The surface that this binder covers is made mostly of loops, with a few helical residues among them, and it offers a mixture of hydrophobic side chains, charged groups and exposed backbone. It belongs to a CMP/dCMP-type deaminase domain-containing protein from Actinomycetes.

Target sequence: MSDLEHLSLAVELAYRCPPSASAFSVGAVLARPDGPVLARGFSRGEQPQDHAEEVALRHAPGDLDGVTVYSSLEPCGRRASRPRTCAELIVAAGIRRVVYAWEEPSLFVEGRGAEVLRAAGVEVLVVDSLAARARAANAHLLTD

The binder is a 63-residue miniprotein with two helices and a loop at each end.

Starting sequence: QARRRSFSRAERERIRQRILRRLARRLRRLLANGASREVVEAALEQIIIVVRGDGSPRDLYDV

At the outset, the binder's first helix lies against target Leu107, Phe108 and Leu142, while its C-terminal loop reaches target Phe24, His51 and Arg79. All structures here, and all judgments of whether binding rises, falls or holds, are computed rather than measured. Each variant is made from the baseline, the best design so far, and is compared with it. Mutations are always in the binder.

## Variant 1

Isoleucine in place of Arg16, threonine in place of Arg58 and asparagine in place of Tyr61 produce looser predicted binding than the baseline. The variant cannot be placed reliably on the target. In the baseline, Arg58 forms a salt bridge with target Glu53, Arg16 rests on target Phe108, and Tyr61 meets target Pro48 and Gln49. The smaller replacements may fall short of these partners.

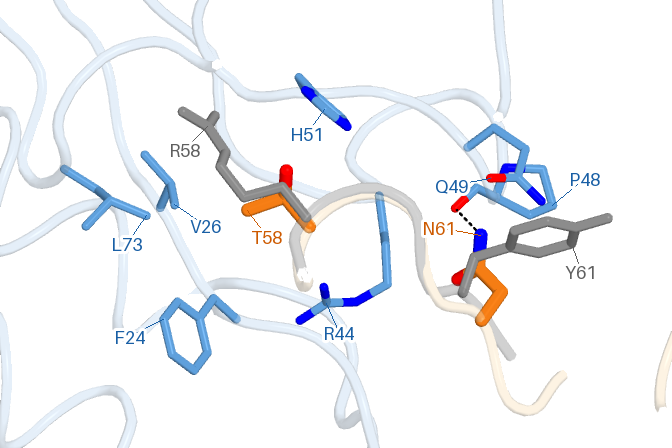
Threonine in place of Arg58 and asparagine in place of Tyr61 near target Pro48, Gln49 and His51, with old side chains gray, new ones orange and target residues blue. The close-ups each come from a single predicted structure, whose polar contacts are dashed; only those that persist from model to model count as bonds in the text.

## Variant 2

If the binder takes histidine in place of Arg4, tryptophan in place of Val50 and threonine in place of Tyr61, binding is expected to go down. No dependable structure emerges. Arg4 has no stable partner to lose, but Val50, in the second helix, lies against target Phe108, where a bulky indole may not fit.

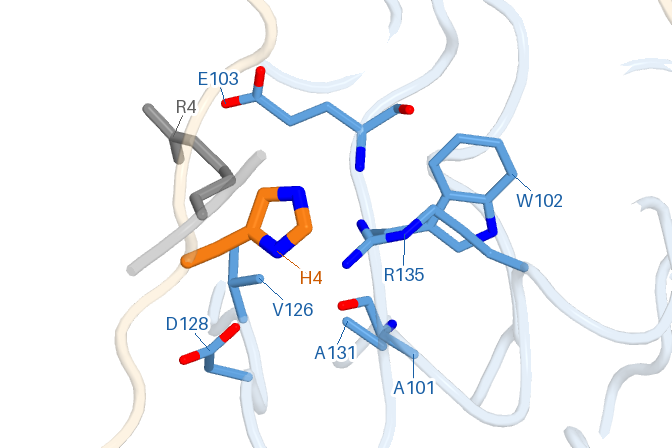
Histidine in place of Arg4, with target Trp102, Glu103 and Asp128.

## Variant 3

The binder is modified with alanine in place of Val50, proline in place of Gly53 and glutamine in place of Arg58, and its predicted affinity falls sharply. Its position becomes uncertain. In the baseline, Gly53 shares a backbone hydrogen bond with target Val109. Proline, which is rigid and lacks an amide hydrogen, could distort this loop, although its effect is not isolated.

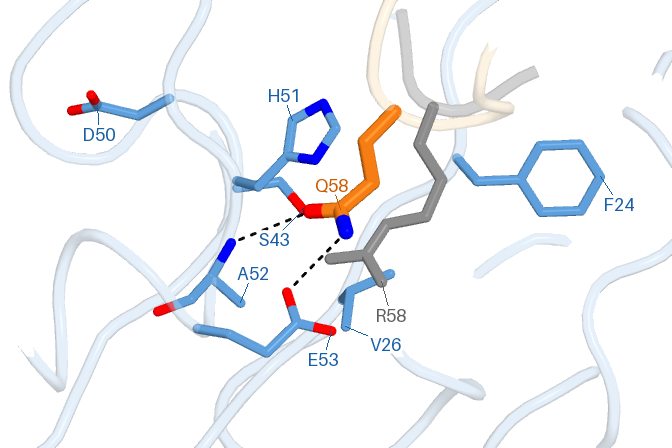
Glutamine in place of Arg58, with target Val26, His51 and Glu53.

## Variant 4

With glutamine in place of Glu11, phenylalanine in place of Leu60 and glycine in place of Tyr61, computed affinity turns out higher. Position 11 has no lasting contact before or after. Where Leu60 rests on target Ser22 and Ala23, Phe60 hydrogen-bonds through its backbone to that serine and reaches target Leu107. Gly61 gives up the tyrosine's packing, while binder Pro57 gains a backbone hydrogen bond with target Phe24. An aromatic ring beside a flexible glycine may seat the loop better. This variant becomes the baseline.

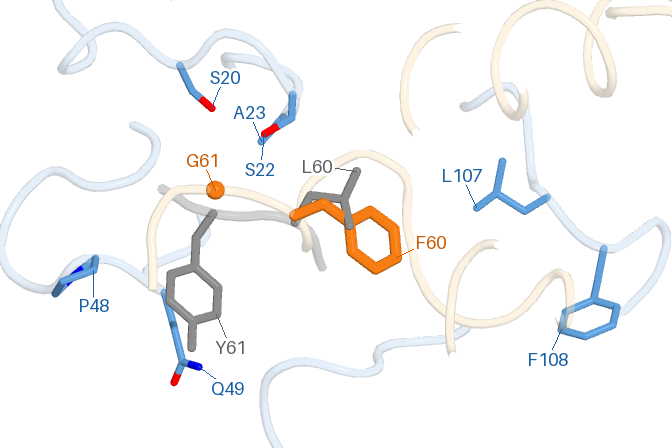
Phenylalanine in place of Leu60 and glycine in place of Tyr61, with target Ser22, Pro48 and Leu107.

## Variant 5

Tyrosine in place of Ser6, asparagine in place of Arg18 and glutamate in place of Gly55 produce much looser modelled binding. All three new residues make hydrogen bonds, but salt bridges disappear between binder Arg18 and target Asp144 and between binder Asp54 and target Arg78. Binder Arg5 and Arg12 also approach target Arg112, so poorer charge matching may outweigh the new bonds.

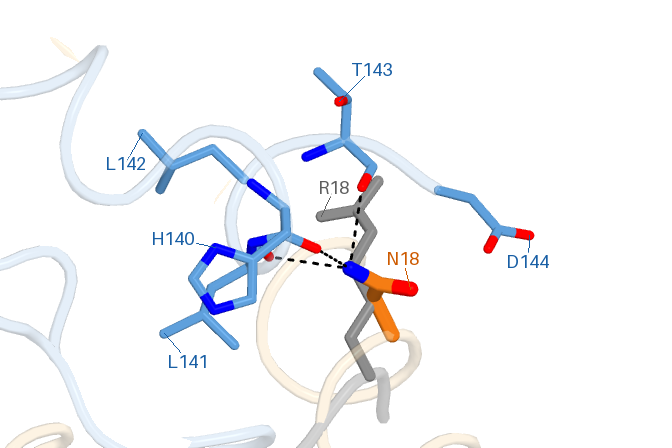
Asparagine in place of Arg18, with target His140, Leu141 and Asp144.

## Variant 6

If glutamine is put in place of Arg22, isoleucine in place of Gly55 and threonine in place of Asp59, predicted binding drops steeply. No trustworthy complex results. In the baseline, Arg22 hydrogen-bonds to the backbone of target Ala21 and His140, and Asp59 forms a salt bridge with target Arg79 that neutral threonine cannot reproduce.

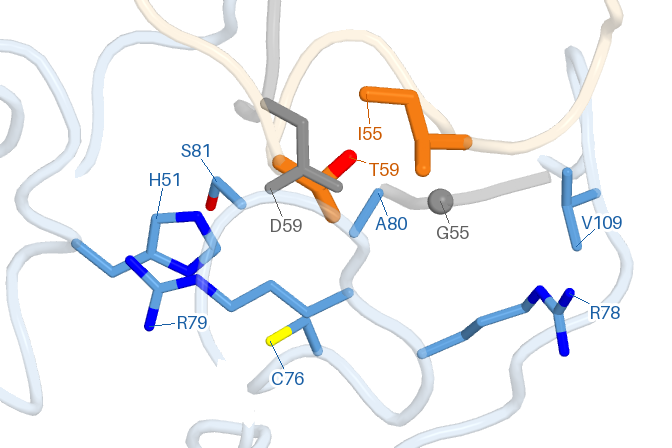
Threonine in place of Asp59 and isoleucine in place of Gly55, with target Arg79, Ala80 and Ser81.

## Variant 7

The binder receives histidine in place of Ser56 and glutamine in place of Arg58, and its computed affinity holds roughly steady. His56 trades a hydrogen bond to target Glu104 for packing against target His51 and Cys76. Gln58 loses the salt bridges to target Glu53 and Glu104 but hydrogen-bonds to target Ser43 and Ala52. Gains and losses appear to balance, suggesting that this site does not demand a positive charge. The baseline is unchanged.

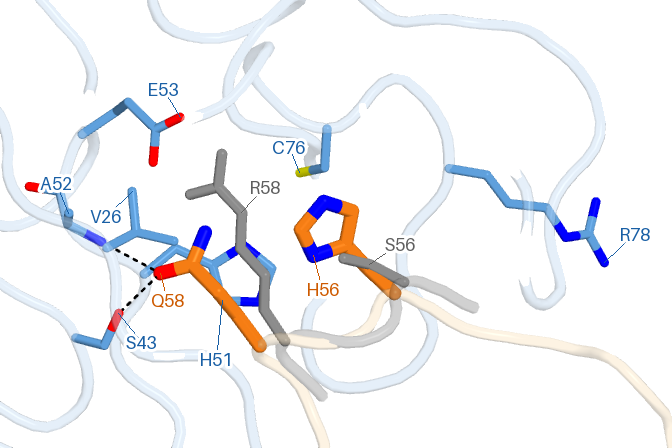
Glutamine in place of Arg58 and histidine in place of Ser56, with target Ser43, His51 and Cys76.

## Variant 8

With isoleucine in place of Phe7, valine in place of Arg58 and phenylalanine in place of Gly61, predicted affinity turns out far lower. The binding mode is unresolved. Valine has no polar group for the site around target Glu53, and isoleucine may not match the fit of Phe7 against target Trp102, Pro105 and Leu142.

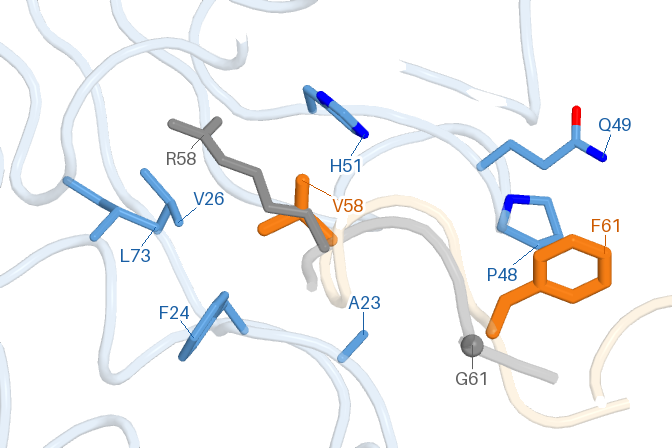
Valine in place of Arg58 and phenylalanine in place of Gly61, with target Val26, Pro48 and His51.

## Variant 9

Phenylalanine in place of Arg16, asparagine in place of Ser56 and alanine in place of Arg58 give far weaker computed binding. With no reliable structure, only the old contacts offer clues: Arg16 leans on target Leu107, and Ser56 and Arg58 both engage target Glu104. Alanine probably leaves the arginine's site largely empty.

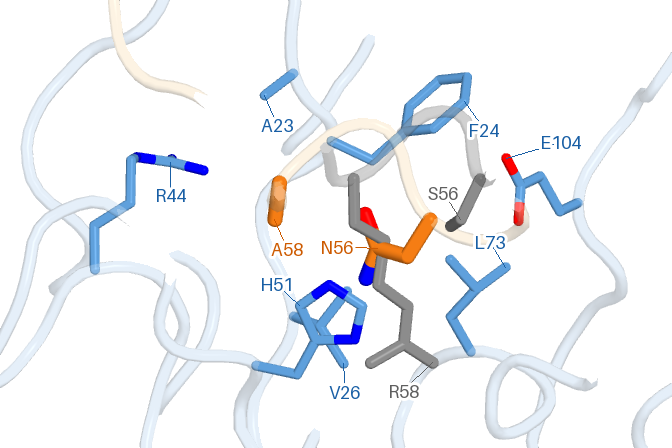
Alanine in place of Arg58 and asparagine in place of Ser56, with target His51, Leu73 and Glu104.

## Variant 10

If the binder carries phenylalanine in place of Arg16, leucine in place of Ile19 and threonine in place of Phe60, binding is expected to go down greatly. The new contacts are uncertain. In the baseline, Arg16 and Phe60 both touch target Leu107, and Ile19 touches target Leu141, so disturbed hydrophobic packing is a plausible cause.

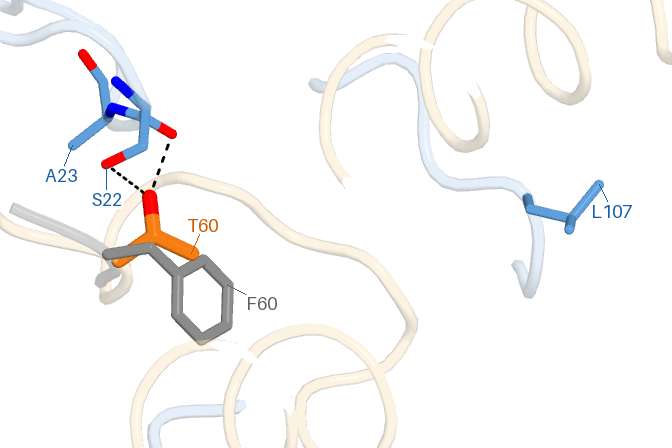
Threonine in place of Phe60, with target Ser22, Ala23 and Leu107.

## Variant 11

The mutations are glutamate in place of Arg22, asparagine in place of Pro57 and glutamate in place of Asp59, and modelled affinity falls steeply. The binder finds no well-defined position. Glutamate cannot donate the hydrogen bonds that Arg22 gives to the target's backbone, and asparagine lacks the ring that Pro57 sets against target Phe24. Glu59 keeps its charge, but its extra length may misalign it with target Arg79.

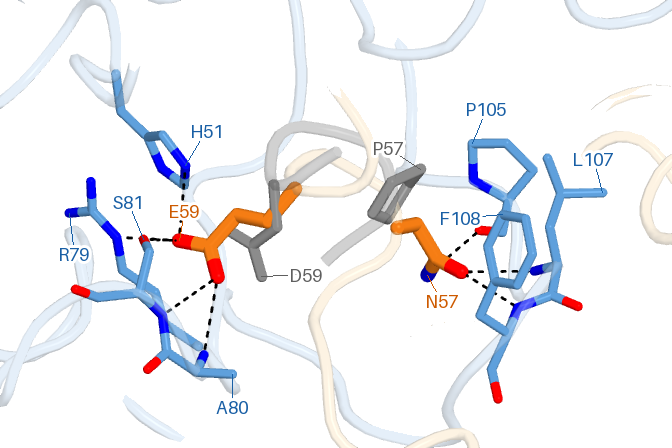
Asparagine in place of Pro57 and glutamate in place of Asp59, with target Arg79, Ser81 and Pro105.

## Variant 12

With valine in place of Gly55, arginine in place of Pro57 and methionine in place of Arg58, predicted affinity proves much lower. The complex cannot be modelled with confidence. Losing both glycine and proline probably reshapes the loop, and methionine is a poor partner for target Glu53.

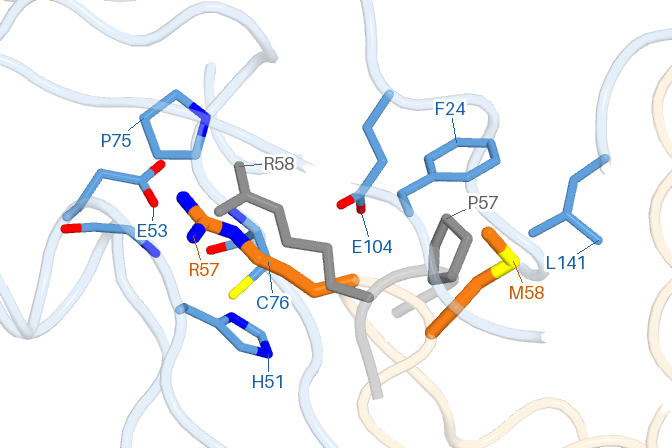
Methionine in place of Arg58 and arginine in place of Pro57, superimposed on the baseline's pose, with target Phe24, His51 and Glu53.

## Variant 13

Glycine in place of Arg5, alanine in place of Gly55 and glutamine in place of Arg58 produce tighter predicted binding. Gln58 still lies against target Val26 and His51, and exchanges the arginine's polar contacts for hydrogen bonds to target Ser43, Glu53 and the backbone of Ala52. Gly5 and Ala55 only graze the target. The whole binder shifts, bringing its Leu20 onto target Phe108 and its Arg12 and Ile15 onto target Leu107. Since Gln58 also appears in variants 3 and 7, the credit belongs to the combination, which becomes the baseline.

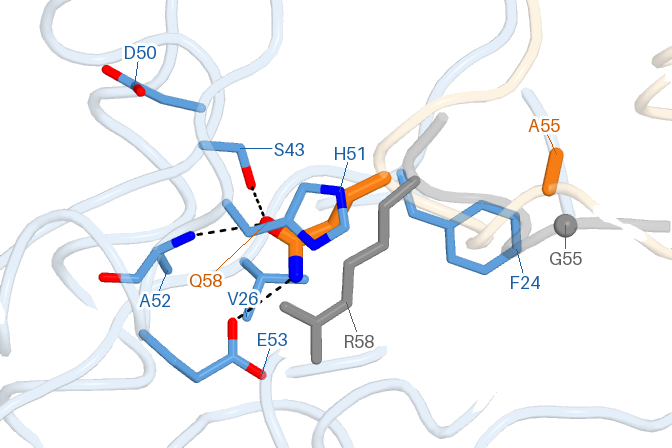
Glutamine in place of Arg58 and alanine in place of Gly55, with target Ser43, His51 and Glu53.

## Variant 14

If proline is put in place of Ala2 and asparagine in place of Arg22, computed binding goes down sharply. Pro2 gains a contact with target Arg135. Asn22 keeps the hydrogen bond to target Ala21 but loses that to His140, and binder Leu20 and Val50 leave target Phe108. The shorter side chain may change how the helices sit.

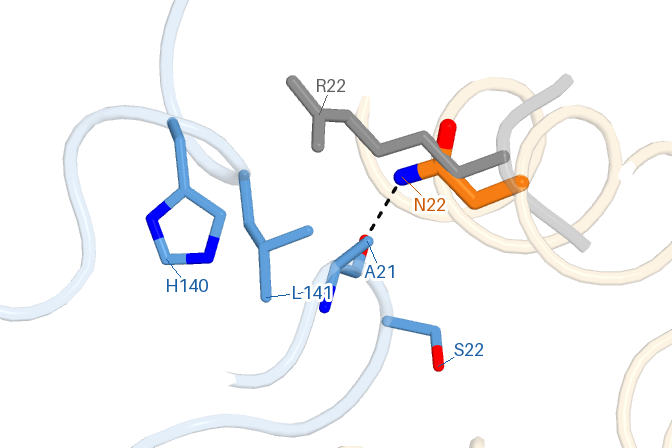
Asparagine in place of Arg22, with target Ala21 and His140.

## Variant 15

The binder takes leucine in place of Gly53 and alanine in place of Gln58, and its predicted affinity falls a long way. No credible placement is found. Alanine cannot make the side-chain hydrogen bonds of Gln58, and leucine may crowd the loop where Gly53 skims target Phe108 and Val109.

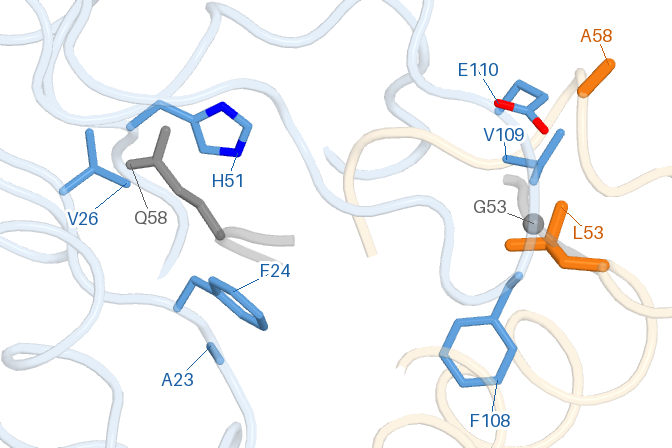
Alanine in place of Gln58 and leucine in place of Gly53, superimposed on the baseline's pose, with target His51, Phe108 and Val109.

## Variant 16

With leucine in place of Val50, glutamine in place of Ala55 and arginine in place of Gln58, modelled affinity turns out far lower. Arg58 recovers its salt bridge with target Glu53, but position 50 loses touch with target Phe108. Gln55 settles on target Ala80, while binder Ile49 and Asp54 lose their contacts there, perhaps displaced by the larger side chain.

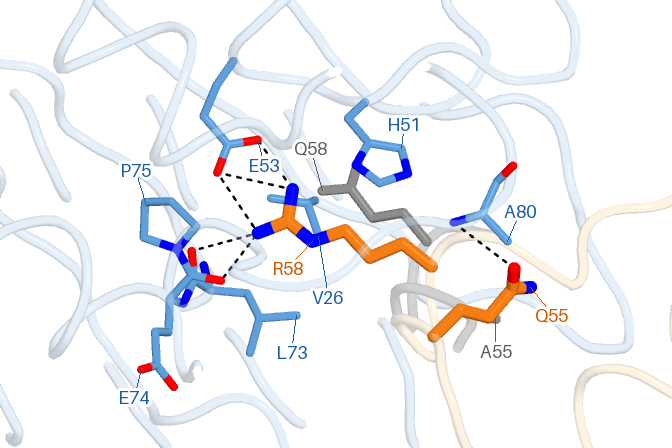
Arginine in place of Gln58 and glutamine in place of Ala55, with target Glu53, Glu74 and Ala80.

## Variant 17

Asparagine in place of Arg22 and histidine in place of Ser56 produce much looser predicted binding. His56 adds contacts with target His51 and Glu74, while Asn22 again lacks the bond to target His140. Histidine is tolerated in variant 7 and asparagine recurs from variant 14, so losing Arg22 is the likelier cause.

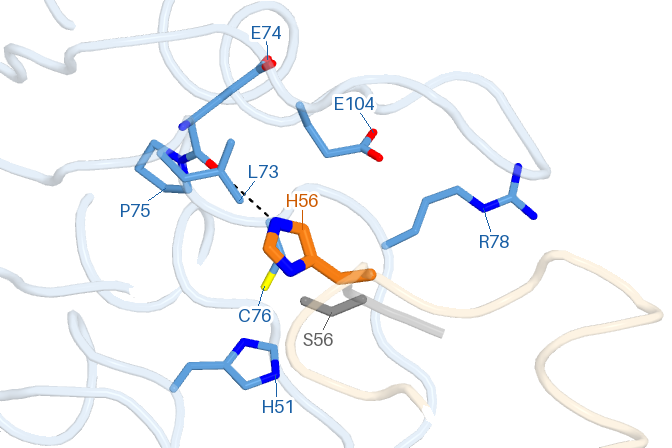
Histidine in place of Ser56, with target His51, Glu74 and Cys76.

## Variant 18

If the binder has methionine in place of Arg18, leucine in place of Phe60 and tyrosine in place of Asp62, binding is expected to drop severely. The bound arrangement is unclear. Methionine cannot form a salt bridge with target Asp144, leucine may cover target Phe24 and Phe108 less well than Phe60 does, and tyrosine adds bulk beside target Ser20.

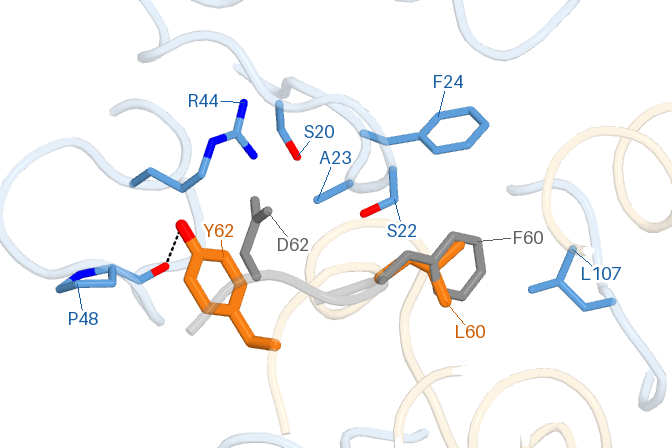
Leucine in place of Phe60 and tyrosine in place of Asp62, with target Ser20, Ser22 and Phe24.

## Variant 19

The binder is modified with glutamate in place of Asp54 and alanine in place of Asp62, and its computed affinity rises. The local contacts do not explain this: Glu54 keeps the backbone hydrogen bond with target Ala80 but loses the salt bridge to target Arg78, and Ala62 lets go of target Ser20. Elsewhere, binder Arg4 gains a salt bridge with target Glu74 and a hydrogen bond to target Gly111, which may compensate. Both mutations are kept.

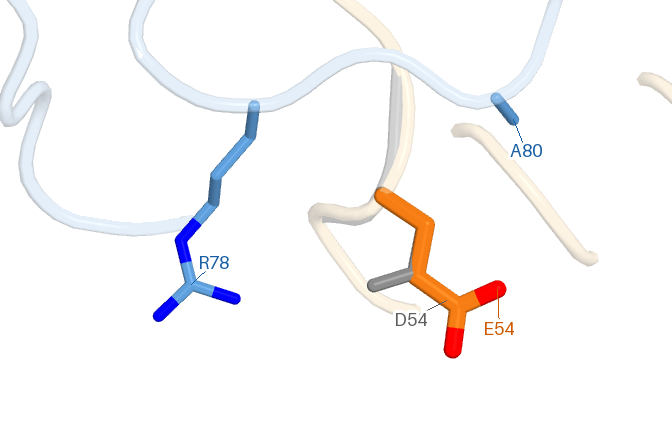
Glutamate in place of Asp54, with target Arg78 and Ala80.

## What the target favors

Variant 19 is the best design overall and is predicted to bind far better than the starting sequence. It combines the mutations of variants 4, 13 and 19, and its interface is modelled with confidence.

Final sequence: QARRGSFSRAQRERIRQRILRRLARRLRRLLANGASREVVEAALEQIIIVVRGEASPQDFGAV

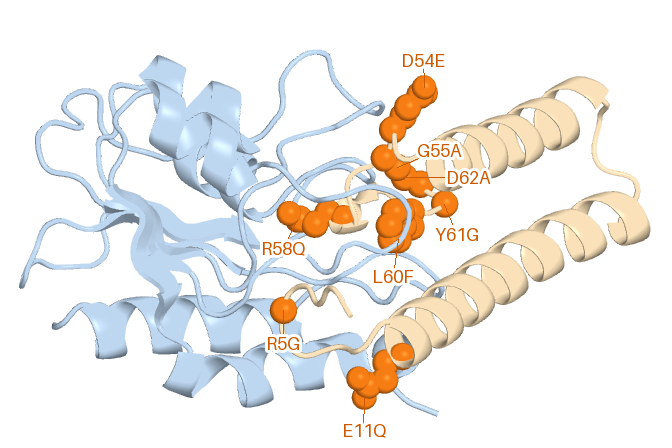
The final complex, with the target pale blue, the binder pale orange and side chains that differ from the start as orange spheres.

The predictions favor a closely fitted loop at binder positions 57 to 60. Pro57 holds its ring and backbone against target Phe24. Position 58 suits a long polar side chain that can bond to target Glu53, with glutamine in the best design and arginine also workable. Asp59 supplies a short acidic partner for target Arg79, His51 and Ser81, and the aromatic Phe60 lies against target Phe24, Leu107 and Phe108.

Outside this loop, the favored binder keeps Arg18 and Arg22 to reach the target's backbone, the former also pairing with target Asp144. Its hydrophobic Phe7, Ile15, Leu20 and Val50, helped by Arg12 and Arg16, cover target Trp102, Leu107, Phe108 and Leu142.

The predictions disfavor shortening binder Arg18 or Arg22, placing small or nonpolar residues at position 58, replacing Val50, Pro57 or Asp59, and adding bulk at Gly53 or beyond alanine at position 55. Because every variant carries several mutations, each of these preferences is inferred from combinations.